The target was a bacterial protein containing an N-acetyltransferase domain. Its site combined a helical face (including C31, E34, L35 and I38), strand residues (including D77, Y79 and E115) and loops carrying K46 to Y48, T69 to L71, F143 and Y144. Acidic side chains lay among nonpolar and aromatic ones.

Target sequence: MAVREATTSDRGGLVRIIEGTGNLTREEKDCALELLDIYLGNPLQKDYFFIAAVANSGMPAGYACYGKTPLTDAVYDLYWVLVDGGVRGQGIGSLLLENVEALIGKEGARLLVAETSGLPAYEAAREFYLKRGFTVESRIKDFYKPGDDLITYVKRY

Starting binder sequence: SLIDIIDRIAAENEEARELRDRYRGVLDILDNLEENTPENRRRVRRQLALAKRLYRELRRLGPVAKIRAHRLMRQALERVEAFLAQ

Structure prediction before any mutation:
Amino acid sequence: MAVREATTSDRGGLVRIIEGTGNLTREEKDCALELLDIYLGNPLQKDYFFIAAVANSGMPAGYACYGKTPLTDAVYDLYWVLVDGGVRGQGIGSLLLENVEALIGKEGARLLVAETSGLPAYEAAREFYLKRGFTVESRIKDFYKPGDDLITYVKRY
Amino acid sequence: SLIDIIDRIAAENEEARELRDRYRGVLDILDNLEENTPENRRRVRRQLALAKRLYRELRRLGPVAKIRAHRLMRQALERVEAFLAQ
Repeated sequence: MAVREATTSDRGGLVRIIEGTGNLTREEKDCALELLDIYLGNPLQKDYFFIAAVANSGMPAGYACYGKTPLTDAVYDLYWVLVDGGVRGQGIGSLLLENVEALIGKEGARLLVAETSGLPAYEAAREFYLKRGFTVESRIKDFYKPGDDLITYVKRY
Repeated sequence: SLIDIIDRIAAENEEARELRDRYRGVLDILDNLEENTPENRRRVRRQLALAKRLYRELRRLGPVAKIRAHRLMRQALERVEAFLAQ
């Protein structure tokens, strides 16, 4: 398993991973696909960066998407870390996150920010961040609707 | 319920779409400011201030809105930088 920048040859595999994710809404999947195509279609854009974990076969097993937060001093957002359902539980998400942290660390990152919902469907995402050194920095109760909170996780460097 | 979830998503999408349309108007104005004159510098600063306000409003509507707002804000900053560099 190797991690590298995503390329146009990865698109089919990454689309499959995005579409196969059970805990993303249609709107979130559409956004993830849009970001991927912005990244692949213009190598000079600086908003969204994609790294892929690729098996020896050349098949993408997961990806991370991140970007620098505008109007900040070296704050970054982790938009998604998605792993193919067929290979979950093999540490691929942690490998992708470690590679994001190394890349933004070269740029002097101070904070890495991830947001998720408080709903039960997002418990795995919340556990993933907590286990990897993120802390809850804010919780806006009922943000999406009654009972559905916005939770912000931050890792400091 | 599922209907409640669908209604929430629809309402957030409409507000987000309206804000993105206003943001596109800012970018259009910035794209049409050619010469770095005192008058055009004042217009660029007004548009940048509006872009920052729209960015803050848009990013609070949810994660999808925030992700898209980051690109819009950077696009505005890039145009301002290009204008000031002439």

The binder had 86 residues and met the site mainly through its fourth helix, with further contacts from the first and third. Every structure and binding outcome here was computed, and nothing was measured. Each design introduced mutations into the reference, meaning the best binder so far, and was compared with it.

The first design changed R to P at position 68, in the binder's fourth helix, and was predicted to be damaging. The arginine had formed a salt bridge with target E34, whereas proline only grazed target Y48. The binder shifted, and its R8 left target Y144 and D148 for D30. Proline has no charge and lacks the backbone NH that a helix uses for hydrogen bonding, so both the lost pairing and helix strain may have mattered. The starting binder remained the reference.

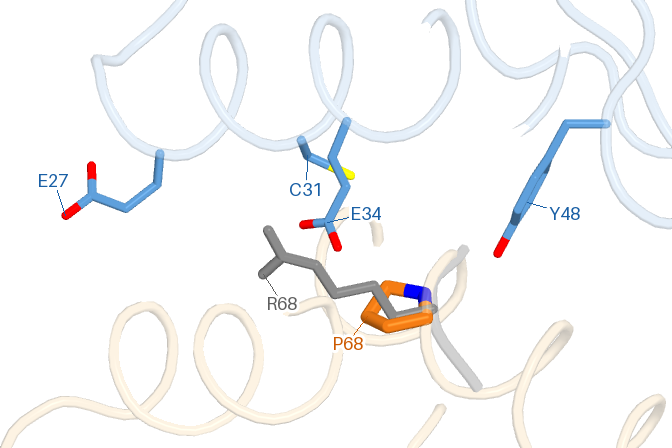
R to P at binder position 68 is shown near target E27, C31, E34 and Y48, with the old side chain gray, the new one orange and target residues blue. In every panel, a dashed line is a polar contact in that particular model; some don't hold up in repeat predictions, and the text doesn't count them.

Changing R to W at position 68 was also predicted to be damaging. Tryptophan brushed target C31 and E34 without replacing the salt bridge. The binder moved again, losing packing against target Y144, T69 and D47. A large aromatic ring was apparently no substitute for a positive charge here, and arginine was kept.

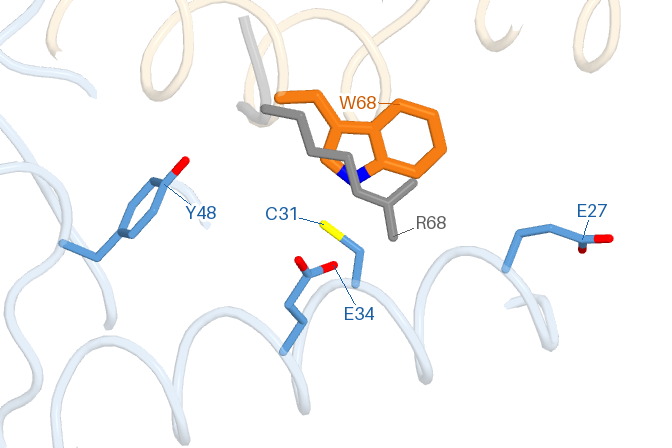
R to W at binder position 68 is shown with target E27, C31, E34 and Y48.

The next design combined K to L at position 66 with I to L at position 67, a pair predicted to be severely damaging. In the reference's fourth helix, K66 formed salt bridges with target D77 and E115, while I67 packed against target L35, Y48 and Y79 and hydrogen bonded to Y48 through the backbone. The mutant could not be placed reliably on the target. Removing a positive charge from between acidic groups was a plausible cause, but the two mutations could not be separated. Neither was retained.

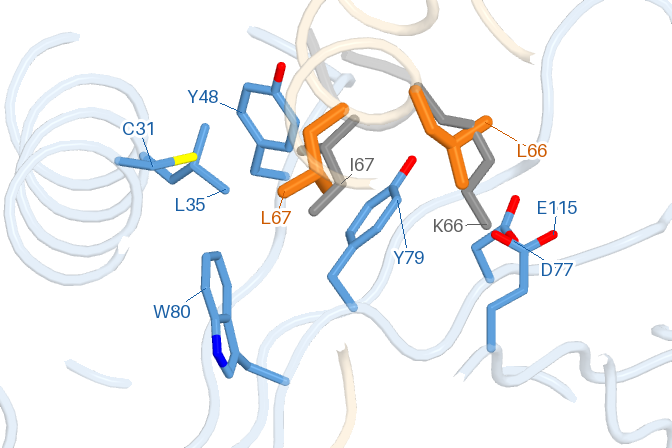
K to L at binder position 66 and I to L at position 67 are shown with target C31, L35, Y48, D77, Y79, W80 and E115.

E to R at position 18, together with H to N at position 70, was predicted to be advantageous. Position 18, in the binder's second helix, had no consistent target contact in either form. In the fourth helix, H70 had packed against target T69, P70 and Y79 and hydrogen bonded to Y79. Asparagine kept that bond and the P70 packing, and added a hydrogen bond to target D77. The binder shifted, bringing its I67 against target C31 and separating its R8 from target D148.

A compact amide can both donate and accept hydrogen bonds, which may have suited this polar spot, although a contribution from R18 could not be excluded. Both mutations entered the reference.

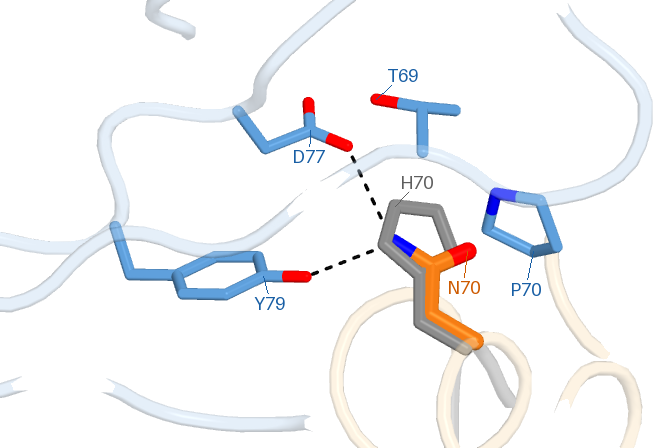
H to N at binder position 70 is shown with target T69, P70, D77 and Y79.

A design with K to N at position 66 and R to F at position 71 was predicted to be strongly damaging. N66 rested against target E115 but lacked the lysine's salt bridges. F71, also in the fourth helix, still packed against target D47 and Y48, but lost the arginine's salt bridge to D47 and its contact with I38. Binder R59 picked up a pairing with target E115, evidently too little to compensate. The result suggested that these acids favored positive partners, without showing which mutation cost more. Both were discarded.

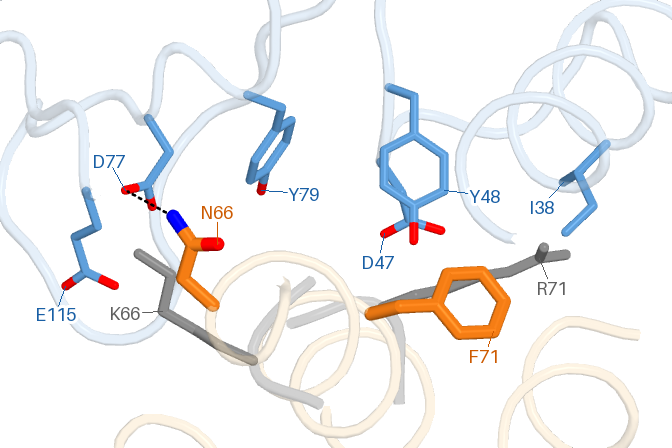
K to N at binder position 66 and R to F at position 71 are shown with target I38, D47, Y48, D77, Y79 and E115.

Pairing R to A at position 60 with R to Q at position 68 was predicted to be damaging. Position 60, in the binder's third helix, only skimmed target F143 before and after. Glutamine at 68 lay lightly against target E34 and Y48, but being neutral it could not form the salt bridge. That loss fitted the earlier results at 68, though the alanine's share was unknown. The reference stood.

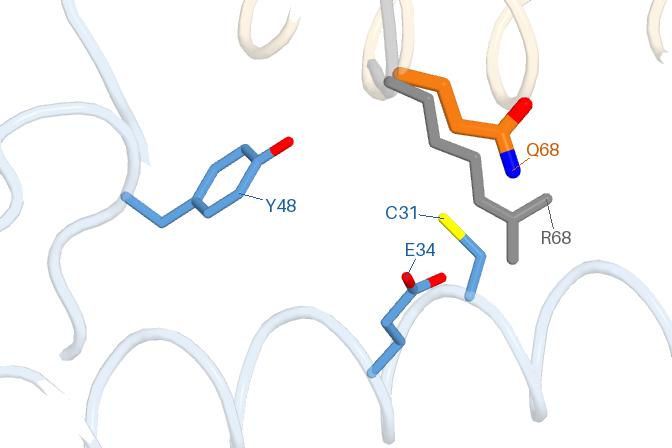
R to Q at binder position 68 is shown with target C31, E34 and Y48.

The mutation R to D at position 8, in the binder's first helix, was predicted to be tolerated, with no clear change. In this reference the arginine only brushed target K145 and P146, and aspartate made no lasting contact. There was probably little for the charge reversal to disrupt. R8 stayed.

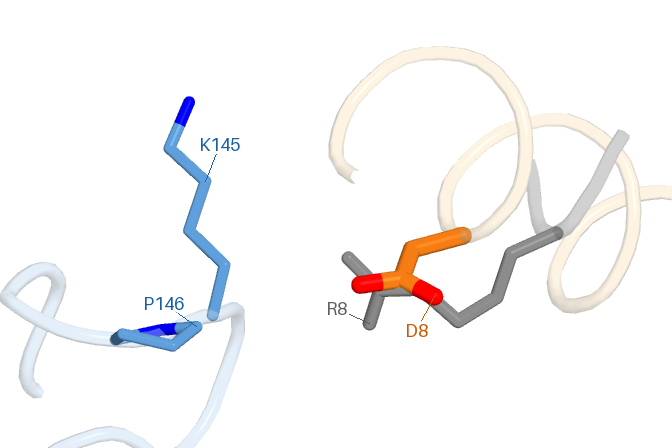
R to D at binder position 8 is shown with target K145 and P146.

For R to D at position 68, the predicted effect was severely damaging. Aspartate lost the salt bridge to target E34 and found no steady partner. Binder I67 also lost its packing and backbone hydrogen bond to target Y48, despite new contacts from binder R59, R60 and P63. Repulsion from E34 could explain why an acid fared worse than the neutral replacements. Arginine was again retained.

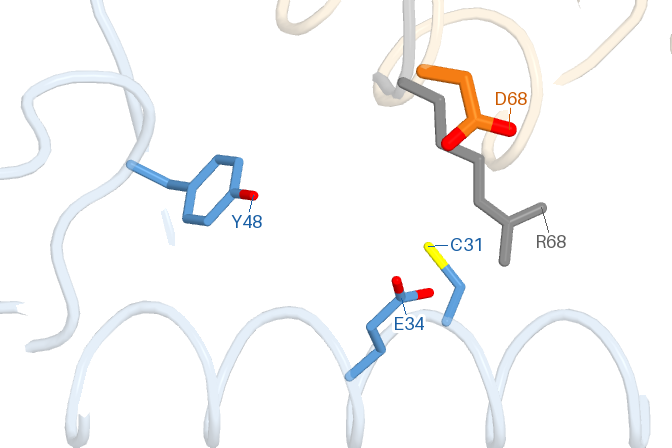
R to D at binder position 68 is shown with target C31, E34 and Y48.

Y to L at position 55 and G to P at position 62 were, in combination, predicted to be highly damaging. Binder Y55, in the third helix, had packed against target P70 and L71, while G62, in the loop before the fourth helix, lay at the edge of target F143. No dependable binding arrangement emerged for the mutant. Leucine may have covered the nonpolar patch less well, or proline may have distorted the turn. Neither mutation was carried forward.

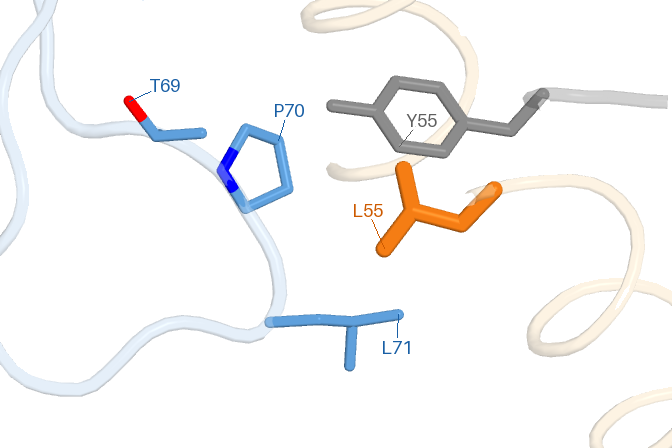
Y to L at binder position 55 is shown with target T69, P70 and L71.

On its own, G to Y at position 62 was predicted to be damaging. A faint contact with target F143 became an equally faint one with Y144, which did not explain the decline. Glycine can adopt backbone angles that other residues disfavor, and the loop may have depended on that freedom. The reference kept G62.

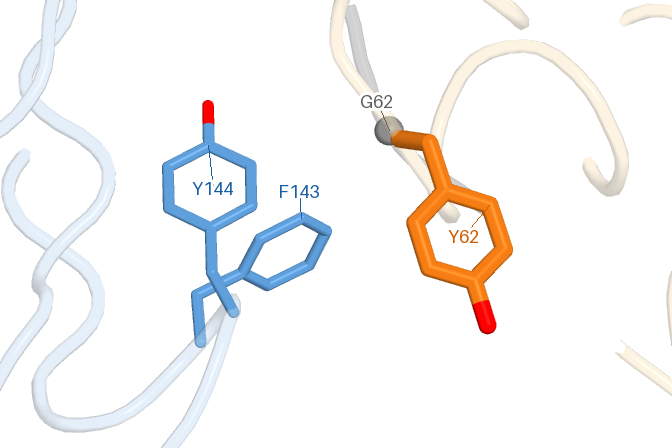
G to Y at binder position 62 is shown with target F143 and Y144.

Replacing R with Q at position 74, in the fourth helix, was predicted to be damaging. Arginine had packed against target K46 and D47 and formed a salt bridge with D47, while glutamine kept only the D47 packing. Binder E78 also came close to that acid, so an attraction seemed to have been exchanged for a repulsion. R74 was kept.

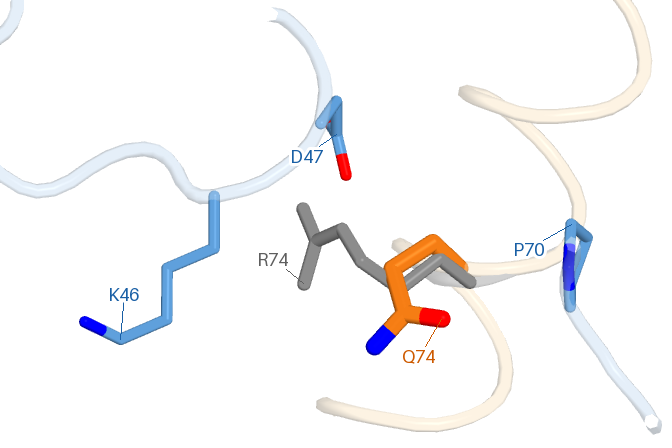
R to Q at binder position 74 is shown with target K46, D47 and P70.

The design with I to A at position 67 was predicted to be advantageous. Isoleucine had packed against target C31, L35, Y48, Y79 and W80. Alanine kept only the Y79 packing and the backbone hydrogen bond to Y48. Elsewhere, binder D4, I5 and R8 gained contacts with target K145, T25 and D148 respectively, while binder P63 left target Y144. More packing was therefore not necessarily better. Alanine favors helices, and its small size may have let this one settle more comfortably. This design became the reference.

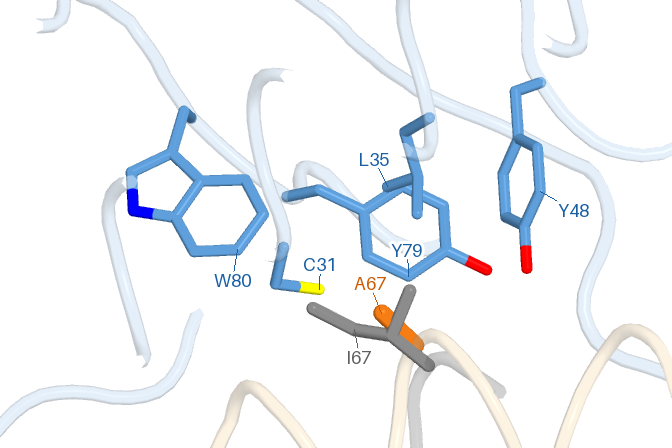
I to A at binder position 67 is shown with target C31, L35, Y48, Y79 and W80.

Changing I to T at position 5, in the first helix, was predicted to be tolerated, leaving the design about level with the reference. The smaller, polar threonine lost the isoleucine's packing against target T25, as did nearby binder I9. Those contacts apparently contributed little. The mutation was not adopted.

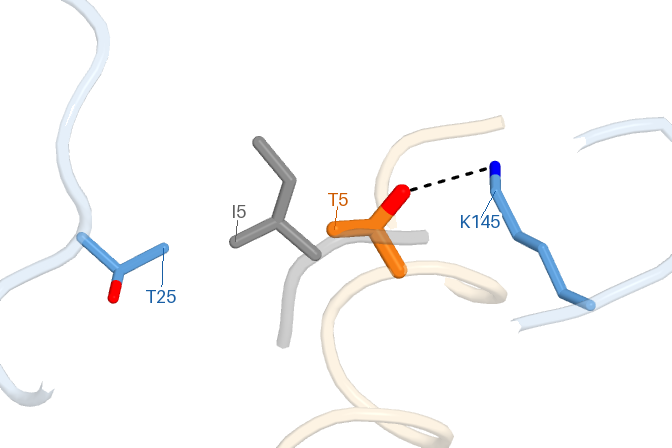
I to T at binder position 5 is shown with target T25 and K145.

I to L at position 5 was likewise predicted to be tolerated, with no real gain or loss. Leucine also gave up target T25 and merely grazed K145. Since polar and nonpolar replacements fared alike, the position seemed peripheral. I5 remained.

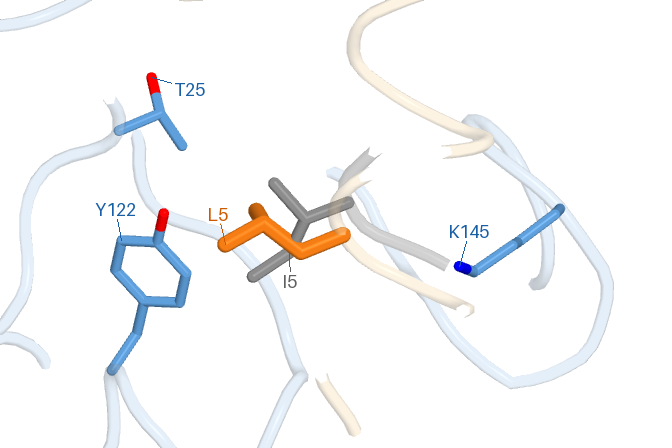
I to L at binder position 5 is shown with target T25, Y122 and K145.

The mutation R to L at position 60 was predicted to be advantageous. Both side chains made only glancing contact with target F143, so local contacts did not explain the gain. The differences lay in the binder's first helix, which lost contacts with target K145, T25 and Y144. Binder R8 now formed a salt bridge with target E34, and binder E12 packed against target E27, though close to the like charge of D30. The benefit may have been indirect, and L60 joined the reference.

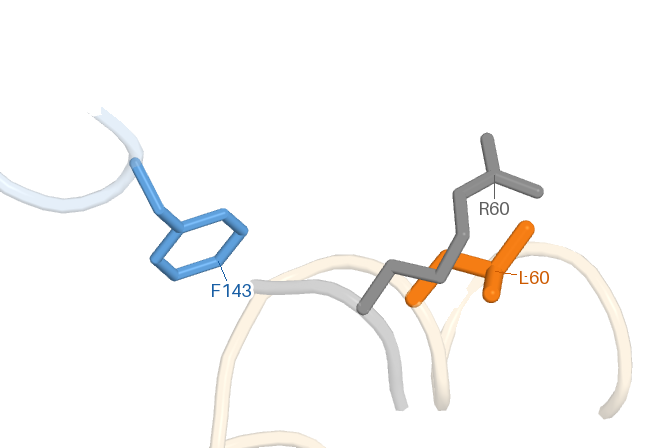
R to L at binder position 60 is shown with target F143.

That design was the best overall, predicted to be far better than the start and to have a confidently modelled interface. It carried E to R at position 18, R to L at position 60, I to A at position 67 and H to N at position 70.

Final binder sequence: SLIDIIDRIAAENEEARRLRDRYRGVLDILDNLEENTPENRRRVRRQLALAKRLYRELRLLGPVAKARANRLMRQALERVEAFLAQ

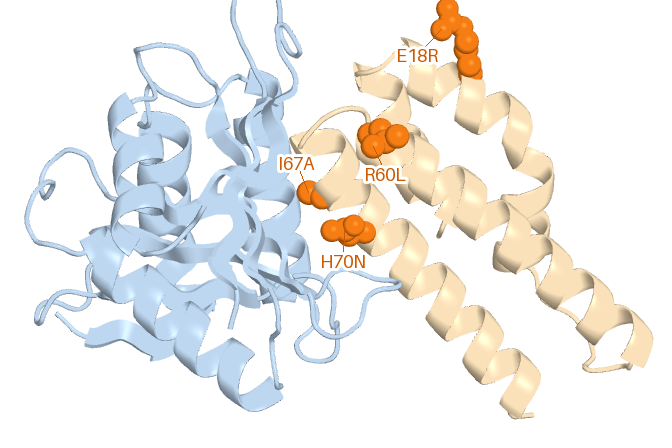
The final complex is shown with the target pale blue, the binder pale orange and side chains that differ from the start as orange spheres.

The predictions favored a binder whose fourth helix met the target's acids with long, positive side chains: R68 for target E34, R71 and R74 for target D47, and K66 for target D77 and E115. Single mutations supported this at 68 and 74, whereas 66 and 71 were changed only in pairs. Between these charges, the predictions favored small residues, with alanine at 67 against target Y48 and Y79 and, less certainly, asparagine at 70 bonding to target D77 and Y79. Binder K52, Y55, M73 and L77 covered the nonpolar patch at target P70 and L71, and binder P63 and V64 packed against target Y144 and C31 respectively, though none was tested alone. Leucine was preferred to arginine at 60, while 5 and 8 accepted the changes tried. The predictions argued against neutralizing the fourth helix's interface charges, replacing G62 with a bulky residue and, especially, placing an acid opposite target E34.